Target, a bL12 family ribosomal protein from Treponema: MKKIIHIIITITFLALLNSCTHNSNDDIKKDSPSTNITQNQFSQNSTDNEEEQAEFTVILESFDPAKKMDVIKAVKAATGLGLKEAMAIVTGAPQVVKEGVSKADADKLIADITAAGGKVSKK

Starting binder, a 117-residue nanobody (VHH): QVQLQESGGGLVEAGGSLRLSCLGSGLFSSIALLGWFRQAPGKEREFVASIEMGNGNTNYADSVKGRFTISRDNAKNTVYLQMSSLKPEDTAVYYCAGLTDDEDEVWGQGTQVTVSS

Predicted structure:
């Protein structure tokens, strides 16, 4: 029937990850003040000051083999790597996808890769 | 600039065998993963088998494990799907597809496989 047309359209729809995140303006204010030992404005107590972990490592633990192409595309989008590098990550699972990311970014990466058929954790 | 063309489909009796071929042209060496998919009338396309072009690792759908074998011949830019012990439920249009850096996915036009009981 007309599946070939639908398949092509669906594939191109996933190329939207060209959008960049311009949220670096958040970055502006955080250099320093809290490191002057007095933590006086930052004294909301996240518990025992084992600072809520600010950077995470996202790990692909496994994937659904039937969705391997989708998982590879999701990892490629998540990392910005080329296809062969993204495929090496997926094929080498358990494998690090990305490290040094914020909690929000890690949670988004996990959501995106899980939706594609991967099993993902952060550490 | 990669094109894929399937061939080898046809009518076969249940229990029989058939070999599909996926011939690549253009920058075939840019394909990192090549797979077979199938679609029966009125159903969604489903994964059948895949092969990683760099290391030869294969994956199979549970419904075809032990009956289908994917392989490649690098000298001929061709990937094969050897189908054995065919069942009427294997009747479908079979597509080969590859992942590339340039286009993300490339697809052939499909070849019909019909398994009669």

The site lay mostly on target helices (K68, M69, D70, I72, K73, K76, L83, K84, M87 and T91), with F63 in a strand and P65 and A66 in a loop. Numbering is sequential along each chain and follows no antibody scheme. All structures and effects reported here were computed, not measured.

In the starting binder, L99 of CDR3 packed against target M69, I72, K73 and L83. Binder L33 and F37 also met M69, while A32 rested on target L83 and F47 on target A66. Binder E52 formed a salt bridge with target K68, touched M87 and hydrogen-bonded to T91, and binder E105 paired with target K73. Each round modified the best design so far, called the reference.

## Round 1: L33M and N59Y

The variant carrying L33M in CDR1 and N59Y in CDR2 behaved as a compromised binder in the prediction. Leucine had packed against target M69, and asparagine had grazed P65 and K68. The variant could not be placed reliably, and neither replacement could be blamed individually.

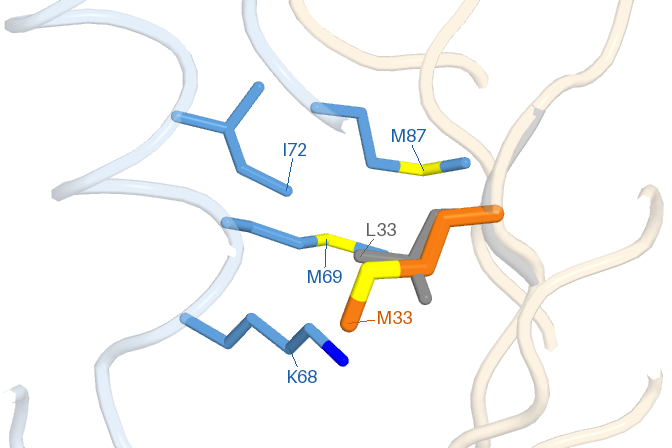
L33M laid onto the reference pose near target K68, M69, I72 and M87, with the old side chain gray, the new one orange and target residues blue. Dashes in these pictures mark polar contacts in a single prediction; the description keeps to bonds found in a majority of the models.

## Round 2: A32L

Predicted binding under A32L, in CDR1, was impaired. Alanine had rested against target L83. Leucine offered more nonpolar surface, but no dependable pose emerged to show why it fared worse in this background.

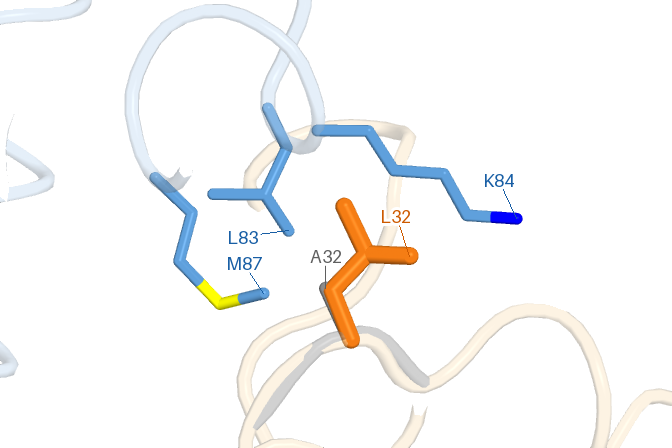
A32L laid onto the reference pose beside target L83, K84 and M87.

## Round 3: A32V and L99I

The variant with A32V and L99I was expected to bind more weakly than the reference. Both replacements put β-branched side chains at positions that had contacted target L83, with L99 also reaching M69, I72 and K73. The binding mode became uncertain, and the two effects could not be separated.

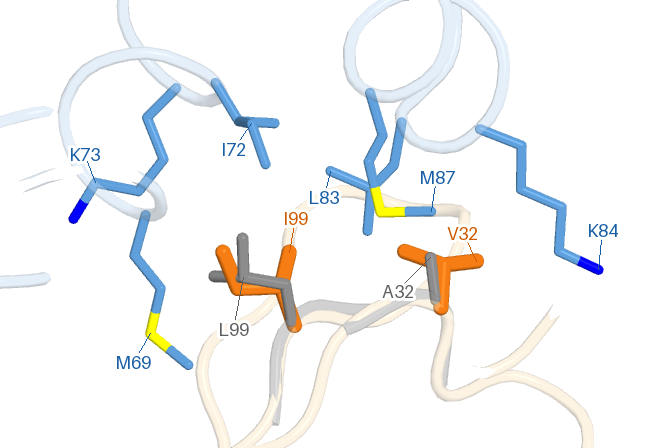
A32V and L99I laid onto the reference pose near target M69, I72, K73, L83 and M87.

## Round 4: G98N and D101T

Two replacements were made in CDR3, G98N and D101T, and the predicted outcome was a decline in binding. Glycine had only brushed target M69, and aspartate K76 and L83. These marginal contacts did not explain the result, and the variant had no trustworthy pose.

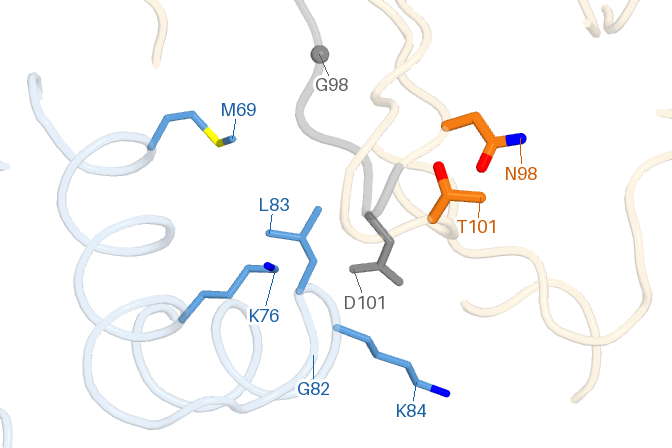
G98N and D101T with target M69, K76 and L83.

## Round 5: L34V and D101E

The computed verdict on L34V in CDR1 with D101E in CDR3 was greatly improved binding. Valine, like leucine, hardly contacted target M69. Glutamate, one methylene longer than aspartate, now packed against target L83 and hydrogen-bonded to its backbone, although binder E52 lost its bond to target T91. The extra reach may have helped, but neither replacement was tested alone. Both were carried into the new reference.

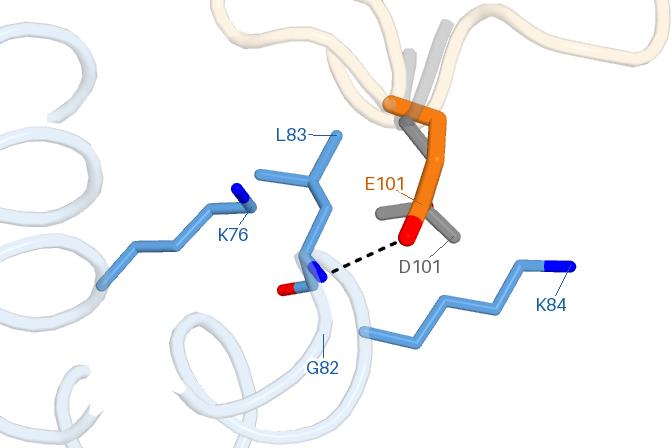
D101E with target K76, G82, L83 and K84.

## Round 6: L99I and E101D

Bearing L99I and E101D, the binder was predicted to bind much less strongly. The replacements reshaped the leucine lying among target M69, I72, K73 and L83 and shortened the side chain that had reached the L83 backbone. Either could have mattered, and no reliable pose was obtained.

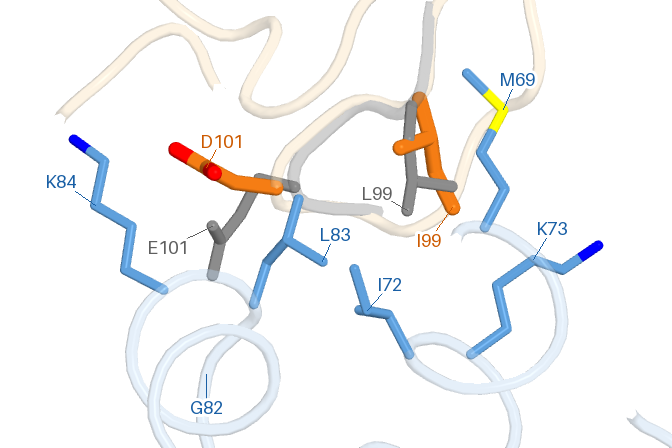
L99I and E101D laid onto the reference pose near target M69, I72, K73 and L83.

## Round 7: E52D and T100K

The variant with E52D in CDR2 and T100K in CDR3 was modelled as a severely compromised binder. Aspartate kept the negative charge but lost the salt bridge to target K68 and only skimmed M87 and T91, suggesting that it was too short. Position 100 remained at the edge of target L83, while binder E101 lost both its packing and its hydrogen bond there. The decline could not be assigned to one replacement.

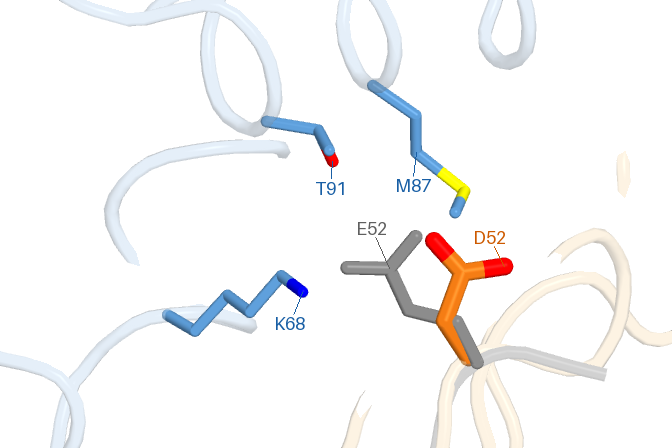
E52D with target K68, M87 and T91, the old binder laid onto the new pose.

## Round 8: L99E and E103Q

Predicted binding under L99E and E103Q, both in CDR3, was strongly impaired, and the pose was unresolved. Binder E103 had made no consistent target contact, whereas L99 had lain against target M69, I72 and L83 as well as K73. Placing a charge on this largely nonpolar patch was the likelier cause, though it was not isolated.

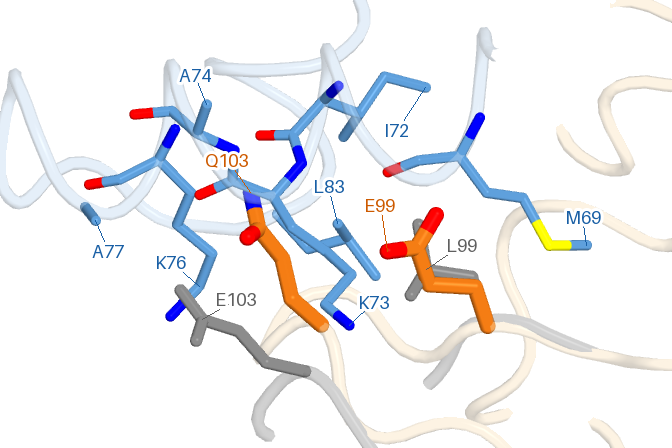
L99E and E103Q laid onto the reference pose near target M69, I72, K73, K76 and L83.

## Round 9: G35T

The G35T variant, altered in CDR1, was expected to bind more strongly than the reference. Threonine made as little contact with target M69 as glycine had, but binder E105 gained packing against that methionine. The benefit was perhaps indirect, with a side chain in place of glycine steadying the binding face. This design became the reference.

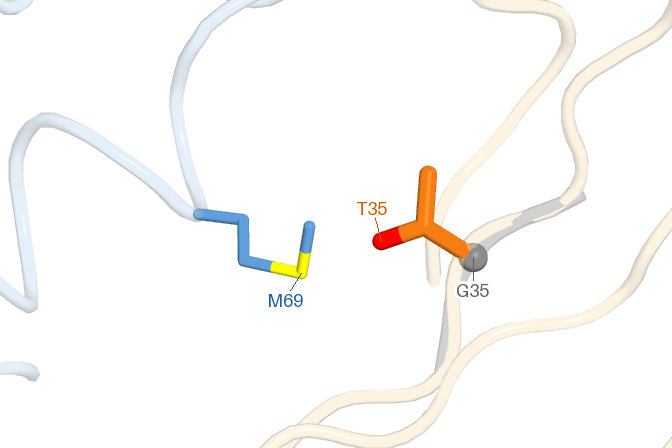
G35T beside target M69, the old binder laid onto the new pose.

## Round 10: L99Y

L99Y was introduced in CDR3, and the computed outcome was a steep decline in binding. Tyrosine contacted the same target residues as leucine (M69, I72, K73 and L83), so no lost contact accounted for the result. The larger, rigid ring may have fitted the space poorly.

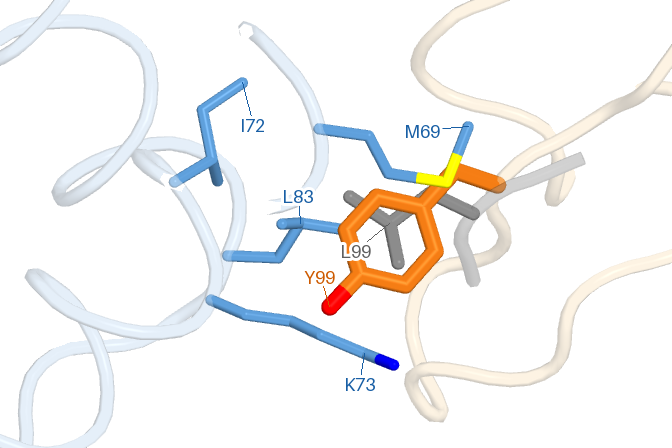
L99Y among target M69, I72, K73 and L83.

## Round 11: E105R

The predicted verdict on E105R, in CDR3, was essentially unchanged binding. Glutamate had formed a salt bridge with target K73 while lying near the like-charged D70. Arginine reversed this, pairing with D70 and lying near K73, so the electrostatic effects plausibly balanced. Position 105 still packed against target M69, although binder F37 no longer did. The reference kept glutamate.

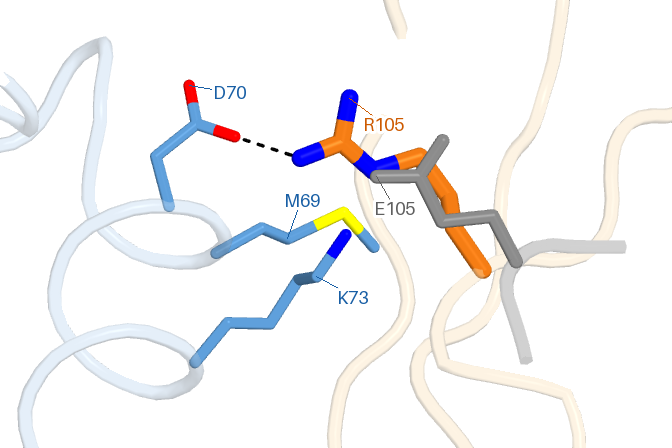
E105R with target M69, D70 and K73.

## Round 12: L33S

With L33S in CDR1, the binder was expected to bind far less strongly. Leucine had packed against target K68 and M69 in the current reference, and the variant gave no dependable pose. Small, polar serine presumably could not cover the methionine and the aliphatic stem of the lysine.

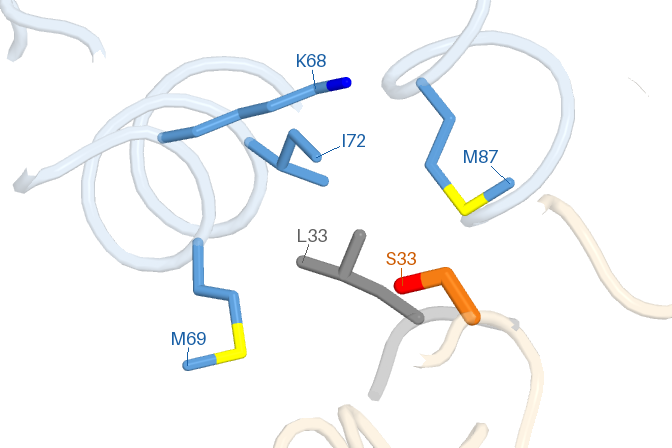
L33S with target K68, M69, I72 and M87.

## Round 13: N57R and E101A

The variant combining N57R in CDR2 with E101A in CDR3 behaved as a much poorer binder in the prediction. Arginine packed against target T91, which asparagine had only grazed, and binder E103 gained a salt bridge to target K76. Alanine, however, gave up the packing and backbone hydrogen bond at target L83. That loss may have contributed, but so might an added positive charge facing a lysine-rich site.

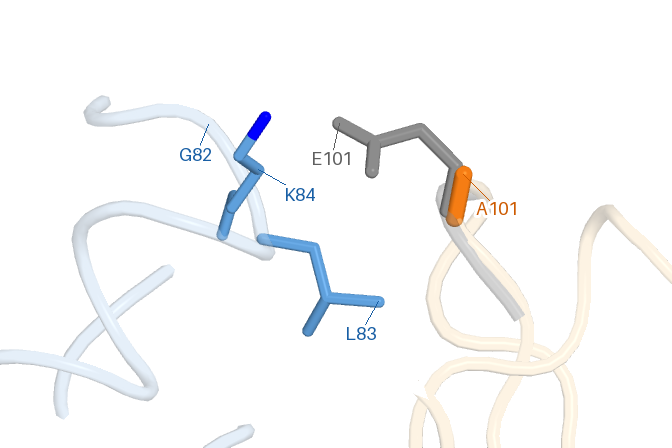
E101A with target G82, L83 and K84.

## Round 14: L99I

Modelled binding under L99I alone was impaired. Isoleucine still met target M69, I72, K73 and L83, so the contacts gave no explanation. Because the two residues share size and nonpolar character, the result suggested that this patch was sensitive to side-chain shape.

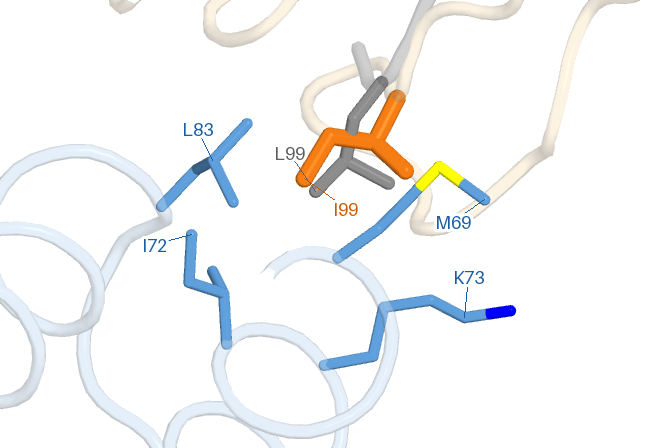
L99I among target M69, I72, K73 and L83.

## Round 15: T35L and E101K

The variant with T35L and E101K was predicted to bind on par with the reference. Leucine packed against target K68 and M69, going beyond threonine's marginal contact, while lysine lost the hydrogen bond and most contact with target L83. Elsewhere in the binder, S50 gained a hydrogen bond to target K68, E103 met target K73, and F37 replaced F47 against target A66. Binder A32 and L33 lost their packing on target L83 and M69, respectively. Gains and losses may have cancelled, and neither replacement was kept.

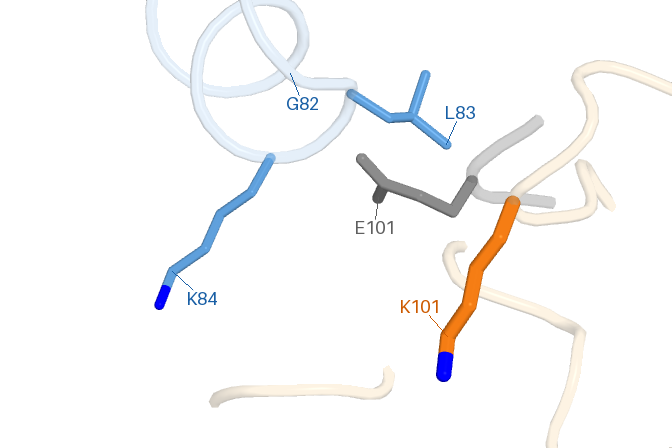
E101K with target G82, L83 and K84.

## Round 16: E52R and E101Y

E52R and E101Y were made together, and the predicted outcome was a large decline in binding. In the current reference, E52 had paired with target K68, packed against M87 and hydrogen-bonded to T91, while E101 had held the target L83 backbone. Arginine might have repelled K68, but the variant could not be positioned reliably and the tyrosine's share was unknown.

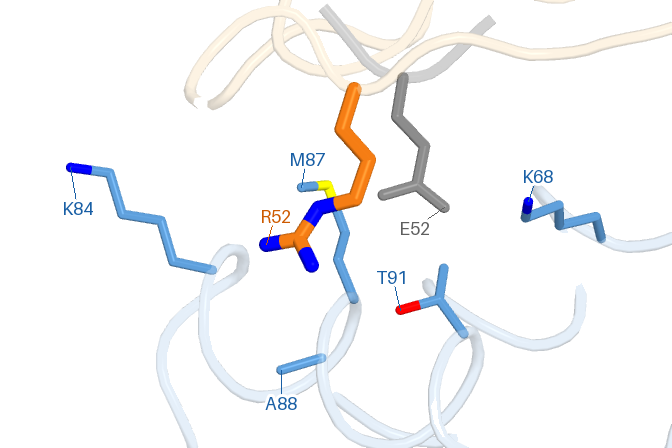
E52R with target K68, K84, M87 and T91.

## Round 17: E52L

The computed verdict on E52L alone was sharply reduced binding, with no credible pose. Leucine could in principle pack against target M87, but could form neither the salt bridge to K68 nor the hydrogen bond to T91. This position therefore appeared to need the carboxylate as well as bulk.

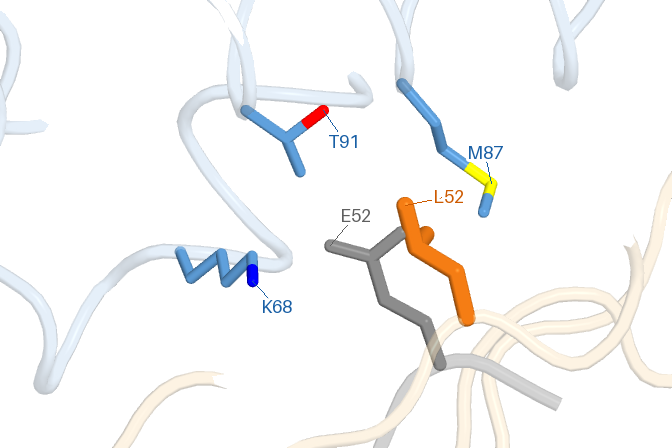
E52L with target K68, M87 and T91.

## Round 18: A32D and E52S

Carrying A32D and E52S, the binder was predicted to bind much more weakly. Aspartate kept alanine's packing against target L83 and M87 and added a salt bridge to K84. Serine still touched target M87 but lost K68 and T91, which instead formed hydrogen bonds with binder N57 and N55, respectively. Binder L99 also lost target K73, and E101 lost target L83. The new polar contacts apparently did not compensate, although neither replacement was isolated.

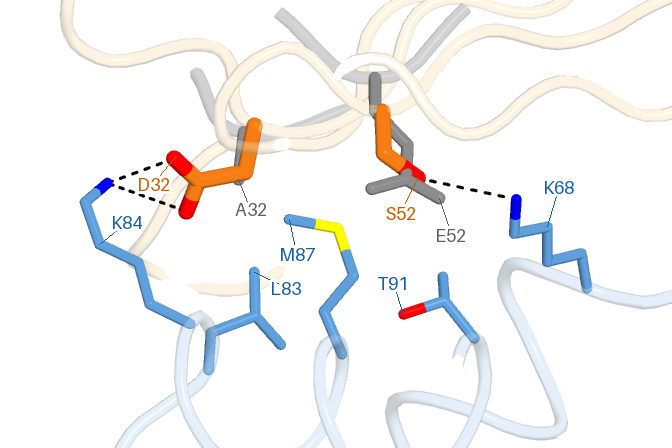
A32D and E52S with target K68, L83, K84, M87 and T91.

## Round 19: A32L and N57I

The variant with A32L and N57I behaved as an improved binder in the prediction and became the reference. Leucine extended alanine's packing on target L83 and M87 to K84, while isoleucine, like asparagine, only brushed T91. Binder E101 lost its hold on target L83, but E103 gained packing against target K73 and a salt bridge to K76. Since A32L alone had impaired predicted binding in round 2, the gain could have depended on N57I or on the replacements retained in between.

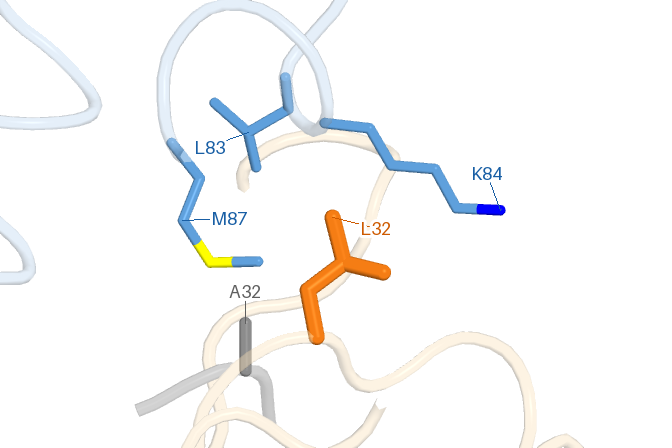
A32L with target L83, K84 and M87.

## The final design and its interface

The best design overall carried A32L, L34V, G35T, N57I and D101E. It was predicted to bind far better than the starting binder, with a confidently modelled interface.

Final sequence: QVQLQESGGGLVEAGGSLRLSCLGSGLFSSILLVTWFRQAPGKEREFVASIEMGNGITNYADSVKGRFTISRDNAKNTVYLQMSSLKPEDTAVYYCAGLTEDEDEVWGQGTQVTVSS

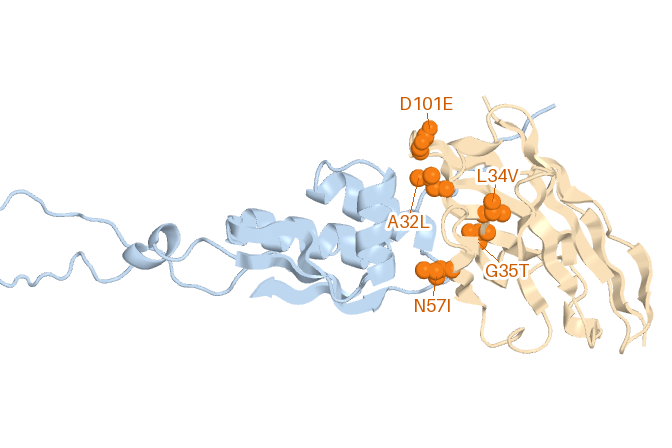
The final complex, with the target pale blue, the binder pale orange and the side chains that differ from the start as orange spheres.

The predictions favored a nonpolar center covering target M69, I72 and L83. Leucine was preferred at binder position 99, where isoleucine and tyrosine kept the contacts yet fared worse, and at position 33, against target K68 and M69. Framework F37 and F47 extended this surface over target M69, P65 and A66. Leucine at position 32 covered target L83, K84 and M87, but was favored only alongside the other retained replacements, which included valine at 34 and threonine at 35.

Around that center, the predictions favored glutamates facing the target's lysines. Binder E52 had the charge and length to engage target K68 and T91, with binder N59 also hydrogen-bonding to K68, and E103 paired with target K76. Position 105, between target D70 and K73, accepted either glutamate or arginine. Glutamate at 101 arrived with the largest gain, but its contact with target L83 did not persist and appeared dispensable. The changes to avoid, on these predictions, were shortening, neutralizing or reversing the charge of E52, placing a small polar residue at 33, and altering the shape or polarity of L99.